Client: How does a binder grip a site where acidic side chains, which prefer water, sit among greasy ones, which avoid it? My target is a DUF1508 domain-containing protein from Flavobacterium, and my binder is a nanobody, numbered sequentially along its chain.

The target sequence: MGTFVISKRFDDRYKFVFTSRKGKTIFTSPSMELKMECEDSIEAIKANIEKYTYVKSRAANGKYFFKMMLEEIVIATSRKYTTPLLLEKGIDEIIRTAVKSDVLDFTMNEFVFPD

The starting nanobody: QVQLVESGGALVQPGGSLRLSCAASGFPIAYNSMRWYRQAPGKEREWVAAISPVKRRTTYEDSVKGRFTISRDDARNTVYLQMNSLKPEDTAVYYCAARDRFLPDGVPIFLLSLHWGQGTQVTVSS

Co-folded model of the target and the binder:
């Protein structure tokens, strides 16, 4: 069962990731100005999961990744995978579990340096 | 062509109220996240309020919560900002913006570009 995680960046923008059962990132959203945009995007992904396609590619270092697409629009980019089989497992976890996945809000996490 | 026109800005005393309007033309707002921003003299433009399409969820910048209310009338293609309990620090040019389009069948398009209005001046002074 995967999980969506919303977090606040240090530049006060927001992003979300979809993580595997083991907590590894499967894909990452673009940065967004508002937390509500992350929430709306996650709801839209869940409601339209069957409409996305996954364009697979090789990175310059030989690893594999995919882009999650709605028509011509890149919705998210995956982490780099070492094998095509692992990439396919990542895609399968999205298709199988994203609709029922929990959404965790980590936007109150702040990094505090001791002086 | 896409156009947003704000109106309703005025000079008011502290504690007063104003209602801003944003009339959109060239596209139906029903499929967009609509927002208000403001820019005080010498400051960067800051987000104030947003209202989502479809479910009409609202969110506000902390300093205006409980005082400002964003609403939309999709039939009139217009967005509003009701501003109550106005303070001198609310003095700014207020801008309407449109973002995050959905297709008519409910499929989201994450549009990163914003369409901006020209702004309307709000001045809160005794």
């Amino acid at each position: 069962m995967g999980t969506f995680v919303i977090s606040k960046r240090f530049d006060d923008r927001y992003k979300f990731v979809f993580t595997s059962r083991k907590g590894k990132t499967i894909f990452t959203s673009p940065s967004m100005e508002l937390k509500m945009e992350c929430e709306d995007s996650i709801e839209a992904i869940k409601a339209n999961i069957e409409k996305y396609t996954y364009v697979k590619s090789r990175a310059a270092n030989g690893k594999y990744f995919f882009k999650m697409m709605l028509e011509e629009i890149v919705i998210a980019t995956s982490r780099k995978y070492t094998t095509p089989l692992l990439l396919e497992k990542g895609i399968d976890e999205i298709i199988r579990t994203a609709v029922k996945s929990d959404v965790l809000d980590f936007t109150m996490n702040e990094f505090v340096f001791p002086d | 062509q896409v156009q947003l026109v704000e109106s309703g800005g005025a000079l008011v005393q502290p504690g007063g109220s104003l209602r801003l309007s944003c009339a959109a033309s060239g596209f139906p707002i029903a499929y967009n996240s609509m927002r208000w921003y403001r820019q005080a003299p010498g400051k960067e433009r800051e987000w104030v309020a947003a209202i989502s399409p479809v479910k009409r969820r609202t969110t506000y910048e902390d300093s205006v919560k409980g005082r400002f209310t964003i609403s939309r009338d999709d039939a009139r293609n217009t967005v509003y900002l009701q501003m109550n309990s106005l303070k001198p620090e609310d003095t700014a040019v207020y801008y309407c913006a449109a973002r995050d389009r959905f297709l008519p069948d409910g499929v989201p398009i994450f549009l990163l570009s914003l369409h901006w209005g020209q702004g309307t001046q709000v001045t809160v002074s005794s």

Consultant: Every structure and outcome here is a computational prediction, not an assay result. Initially, the binder's Arg35, Lys55, Arg57 and Arg99 form salt bridges across the target's Glu33, Glu37, Glu39, Asp40 and Glu43, mostly on a helix. Binder Trp47 rests against target Leu34, and binder Ser52 and Thr59 against target Met36.

Client: Is the variant with Thr59 to Leu, Arg99 to Asn and Pro108 to Tyr a stronger binder than the start?

Consultant: No, it is predicted to be weaker, so the start remains the working design. In binding loop CDR3, Arg99 pairs with target Glu37, while Pro108 grazes target Ala44, Asn48 and Tyr52. Losing that charge, or CDR2's fit against Met36, could hurt, but the variant has no reliable placement from which to assign blame.

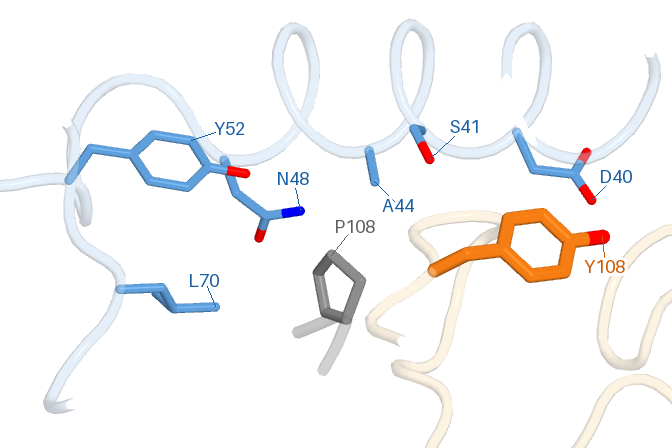
Pro108 to Tyr is laid onto the earlier pose, with the old side chain gray, the new one orange, and target residues including Ala44, Asn48 and Tyr52 blue. Each close-up shows one of several predicted models, with close polar atoms joined by dashes; a bond that most other predictions lack is treated as absent in the text.

Client: Where does the variant with Pro53 to Phe, Val54 to Arg and Phe110 to Tyr land?

Consultant: Far above the start in the predictions, and it becomes the working design. In CDR3, Phe110 only brushes target Ser41, whereas tyrosine nestles against target Phe16, Ser29, Pro30, Met32 and Ser41 and hydrogen bonds to the Ile75 backbone. A ring with a polar tip seems to suit that pocket.

In CDR2, position 53 stays off the target and Arg54 just reaches target Glu43. The binder shifts, its Ser33 and Gly106 gaining hydrogen bonds while its Arg57 loses Glu43. Tyrosine is the likeliest contributor, though it is not isolated.

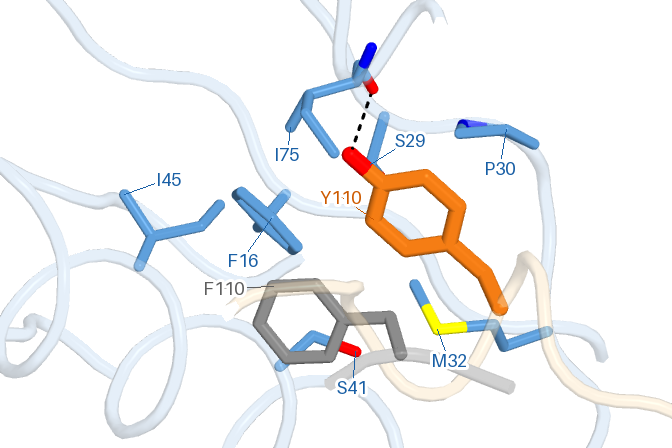
Phe110 to Tyr is shown near target Phe16, Pro30, Met32 and Ile75, with the old binder laid onto the new pose.

Client: What do Ser33 to Asp, Arg54 to Phe and Ser113 to Arg do to the strength of the complex?

Consultant: Nothing notable, as modelled, so none is kept. In CDR1, Ser33's hydrogen bond to target Asp40 gives way to neighboring negative charges. Phe54 lies more fully against target Glu43, and CDR3 position 113 remains out of contact. Gains and losses may cancel.

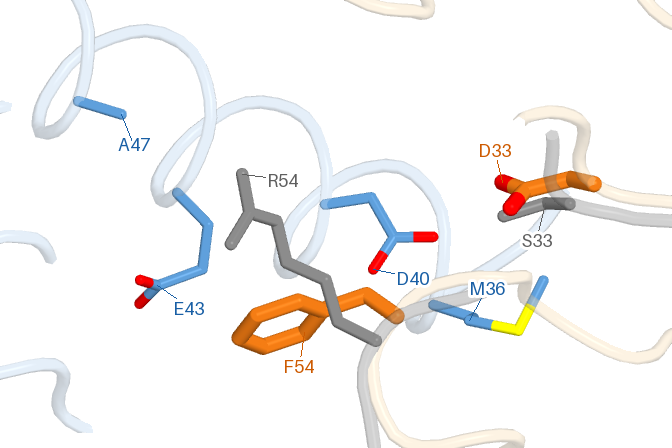
Ser33 to Asp and Arg54 to Phe appear with target Met36, Asp40 and Glu43.

Client: Is the variant with Ile29 to Val, Asn32 to Tyr and Arg56 to Gly stronger than the working design?

Consultant: No, it is computed to be far weaker and is dropped. None of the original residues, in CDR1 and CDR2, holds a lasting target contact, and the variant cannot be placed confidently. Contacts do not explain this loss.

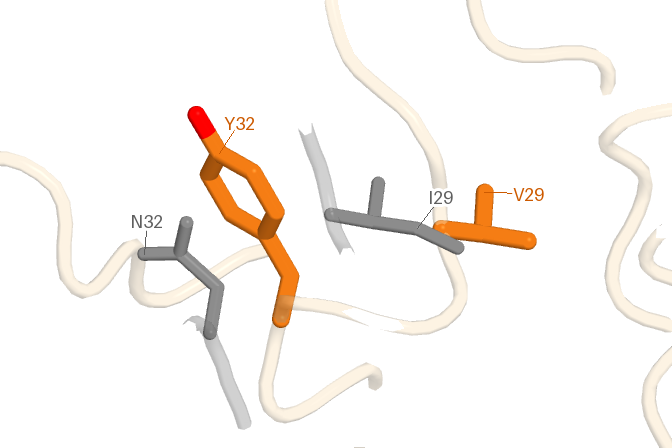
Ile29 to Val and Asn32 to Tyr are shown, with no target residue near enough to draw.

Client: Where does the variant with Ser33 to Met, Gly106 to Asp and Tyr110 to Asn land?

Consultant: Far below the working design in predicted binding. Asn110 loses the tyrosine's pocket contacts, Asp106 loses the backbone hydrogen bond to target Tyr52, and Met33 trades the bond to target Asp40 for contact with Met36 and Glu37. The binder also shifts. Emptying the pocket plausibly matters, but the other mutations may share the blame.

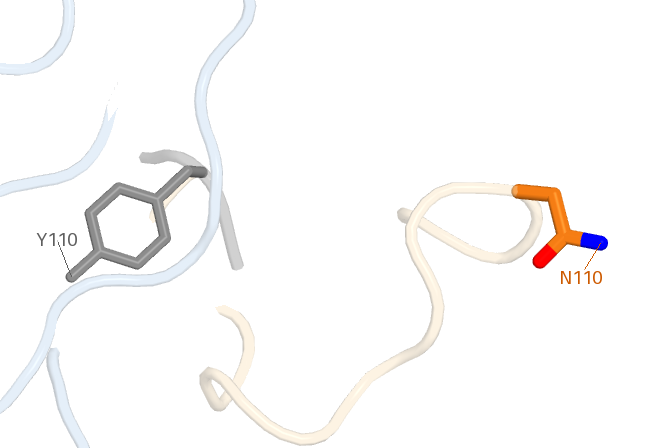
Tyr110 to Asn is shown with the old binder laid onto the new pose and no target residue within drawing range.

Client: What do Ser33 to Asp, Arg99 to Lys and Ile109 to Val do to the complex?

Consultant: They are predicted to strengthen it, and all join the working design. Lys99 preserves the salt bridge to target Glu37. Val109, in CDR3, lies against target Glu37 and Asp40 instead of Glu37 and Ser41, keeping its backbone hydrogen bond to Ser41, which the binder's Tyr110 backbone now bonds too. Asp33 meets target Met36 but sits near the like-charged Asp40, so not every change need be helpful.

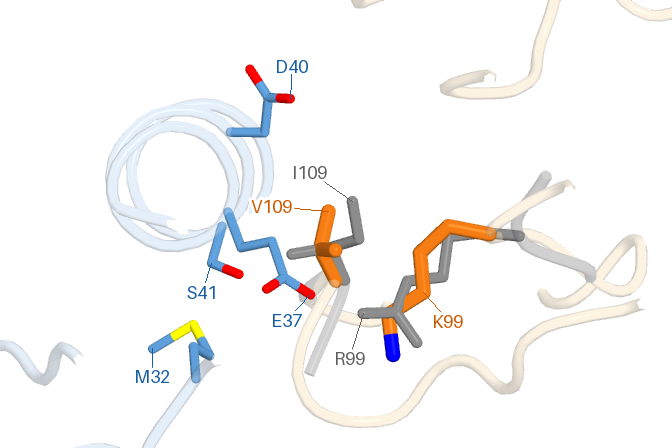
Ile109 to Val and Arg99 to Lys appear beside target Met32, Glu37, Asp40 and Ser41.

Client: Is the Asp105 to Arg variant a stronger binder?

Consultant: No, it is modelled as equivalent, and aspartate stays. This CDR3 residue skims target Ala44 and Asn48, while arginine skims only Asn48, and binder Pro104 gains contact with target Ile73. The new charge finds no acidic partner, which may be why it adds nothing.

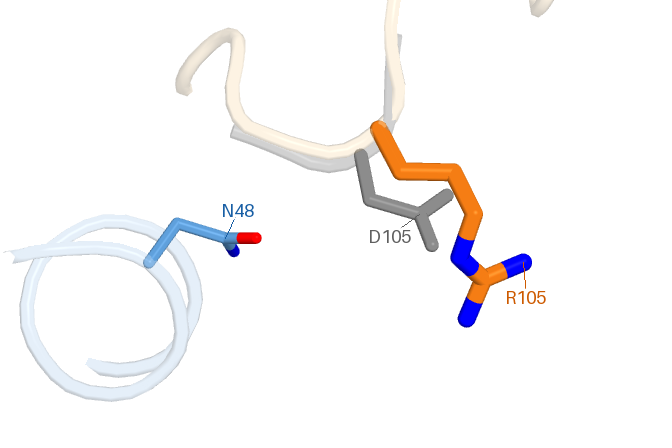
Asp105 to Arg is drawn with target Asn48.

Client: Where does the Leu111 to Val variant land?

Consultant: Far below the working design, by prediction. Leu111 in CDR3 leans on Ile75 in a target strand, and the shorter valine loses that contact. The binder shifts, losing its Lys99 salt bridge and Arg35 packing with target Glu37, plus its Pro104 contact with target Leu70. Leucine's hydrophobic reach appears to brace the wider interface.

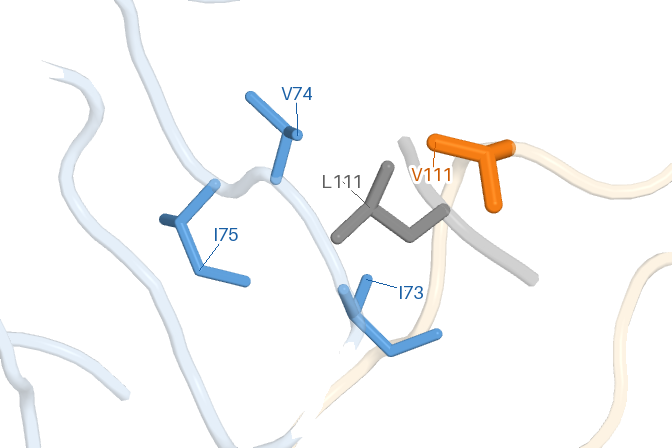
Leu111 to Val appears with target Ile73, Val74 and Ile75.

Client: What does Gly106 to Ile do to the strength of the complex?

Consultant: It strengthens the modelled complex and is carried forward. This CDR3 residue's backbone hydrogen bond moves from target Tyr52 to Asn48, and binder Asp105 gains a backbone bond to Asn48 too. The binder gives up Pro104's contact with Leu70 and Tyr110's backbone bond to Ser41. Since isoleucine shows no packing of its own, it may help by restricting a flexible loop.

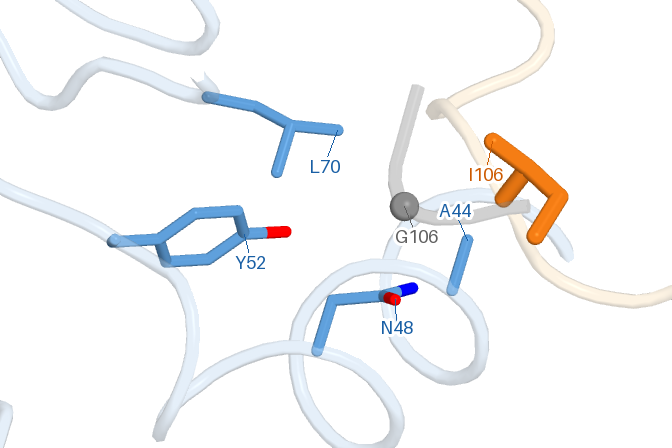
Gly106 to Ile is shown with target Ala44, Asn48, Tyr52 and Leu70.

Client: Is the Arg101 to Ile variant stronger than the working design?

Consultant: No, it is expected to be weaker, so arginine stays. Arg101 in CDR3 forms a salt bridge with target Asp40, whereas isoleucine makes no lasting contact. That suggests charge pairing is valuable on this stretch of helix.

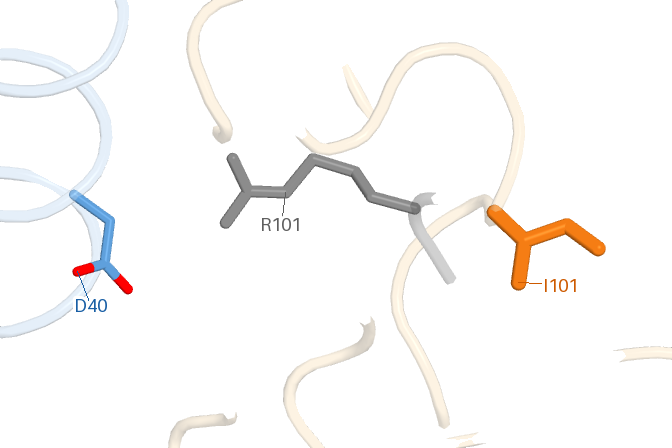
Arg101 to Ile is drawn with target Asp40.

Client: Where does Asp105 to Arg land, now that Ile106 is present?

Consultant: On par in the predictions, and it is not kept. Asp105 now sits near the like-charged target Asp40. Arginine removes that repulsion, retains the contacts with target Ala44 and Asn48, and lies against Glu43. However, binder Arg54 loses its own packing there, perhaps offsetting any gain.

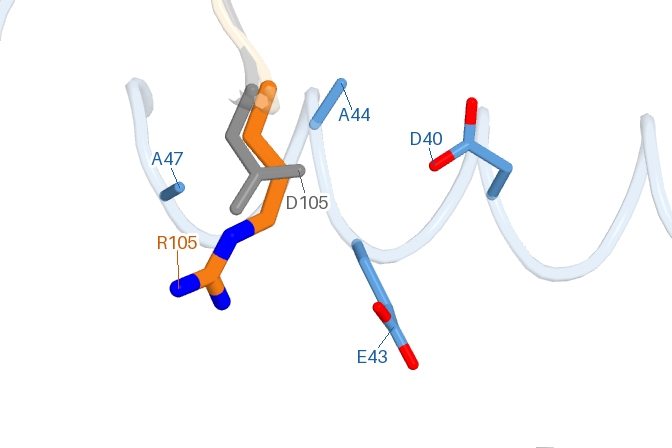
Asp105 to Arg appears with target Asp40, Glu43, Ala44 and Ala47.

Client: What do Asn32 to Tyr, Asp105 to Arg and Val109 to Ile do to the complex?

Consultant: They greatly weaken its predicted binding and are dropped. Beforehand, binder Asp105 and Val109 touch the target helix and Asn32 does not; afterward, no dependable pose emerges. Arg105 alone is neutral, so suspicion falls on the other mutations or the combination.

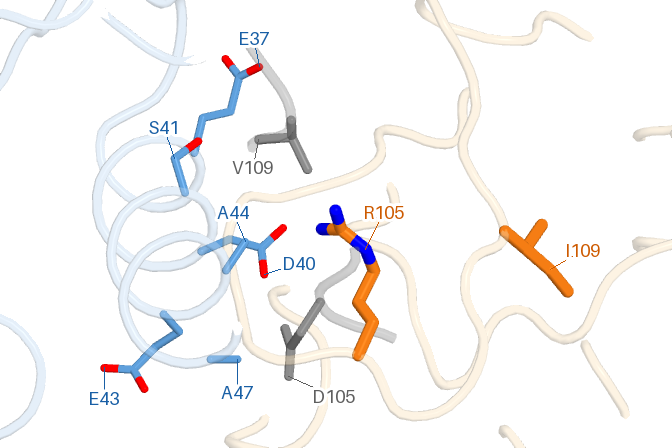
Asp105 to Arg and Val109 to Ile are laid onto the earlier pose near target Glu37, Asp40, Ser41 and Glu43.

Client: Is the variant with only Val109 to Ile a stronger binder?

Consultant: No, it is computed to be weaker, and valine stays. Isoleucine keeps the contact with target Glu37 and the backbone bond to Ser41 but loses Asp40. The smaller side chain seems to fit the helix better, supporting a role for valine in the earlier gain.

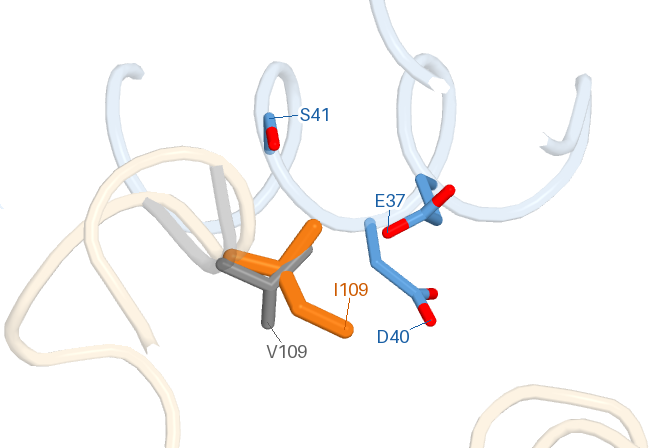
Val109 to Ile is shown with target Glu37, Asp40 and Ser41.

Client: Where does the variant with Ile29 to Val, Asn32 to Tyr and Leu103 to Arg land?

Consultant: Far below the working design, as modelled. These CDR1 and CDR3 positions lack stable target contacts before and after. Binder Arg57 gains a salt bridge to target Asp40 and binder Asp33 loses target Met36, which hardly explains the drop. Every variant carrying Tyr32 fares much worse, possibly through altered loop shape, but that mutation never appears alone.

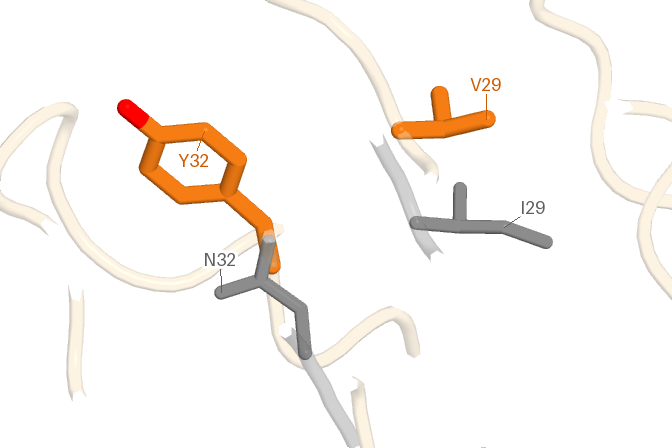
Ile29 to Val and Asn32 to Tyr appear without target residues, none being close enough to draw.

Client: What does Pro104 to Ile do to the strength of the complex?

Consultant: It is predicted to weaken it, so proline stays. Pro104 has no persistent target contact at this stage, and isoleucine merely grazes target Ala44. Contacts explain little, though proline's ring may help shape CDR3.

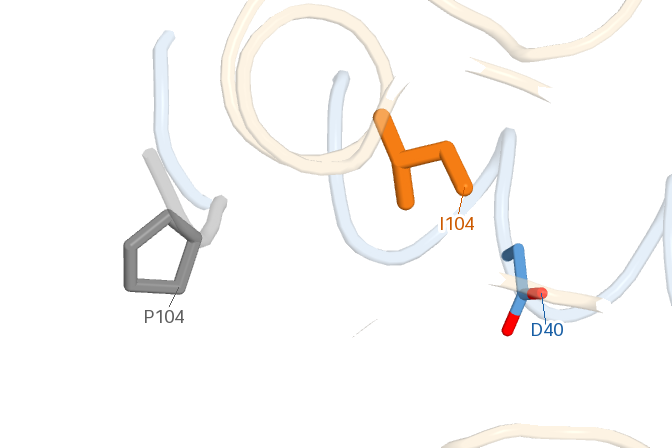
Pro104 to Ile is shown near target Asp40, with the old binder laid onto the new pose.

Client: Which design comes out best overall?

Consultant: The working design with Ser33 to Asp, Pro53 to Phe, Val54 to Arg, Arg99 to Lys, Gly106 to Ile, Ile109 to Val and Phe110 to Tyr. Its predicted binding is far better than the start's, and its interface is modelled with confidence.

Its sequence: QVQLVESGGALVQPGGSLRLSCAASGFPIAYNDMRWYRQAPGKEREWVAAISFRKRRTTYEDSVKGRFTISRDDARNTVYLQMNSLKPEDTAVYYCAAKDRFLPDIVPVYLLSLHWGQGTQVTVSS

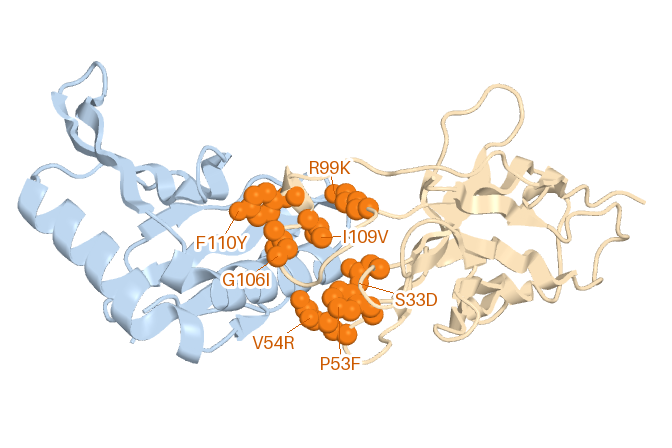
The whole final complex shows the target in pale blue and the binder in pale orange, with side chains that differ from the start as orange spheres.

Client: So what does this target want from a binder?

Consultant: The predictions favor positive charges that reach acidic partners: binder Arg35 with target Glu33 and Glu37, Lys99 with Glu37, Arg57 with Glu39, and Arg54 and Arg101 with Asp40. Alongside these, binder Tyr37 hydrogen bonds to target Glu33, Trp47 covers Leu34, and Asp33, Ala50 and Ser52 surround Met36.

In the binder's CDR3, they favor an aromatic ring with a hydroxyl at 110, leucine's reach at 111 and compact valine at 109, with Pro104 and Ile106 probably shaping the loop. They show no benefit from positive charge at 105. They argue against shortening Leu111, enlarging Val109 or removing Arg101's charge and, less certainly, against losing the ring at 110, neutralizing 99 or putting tyrosine at 32.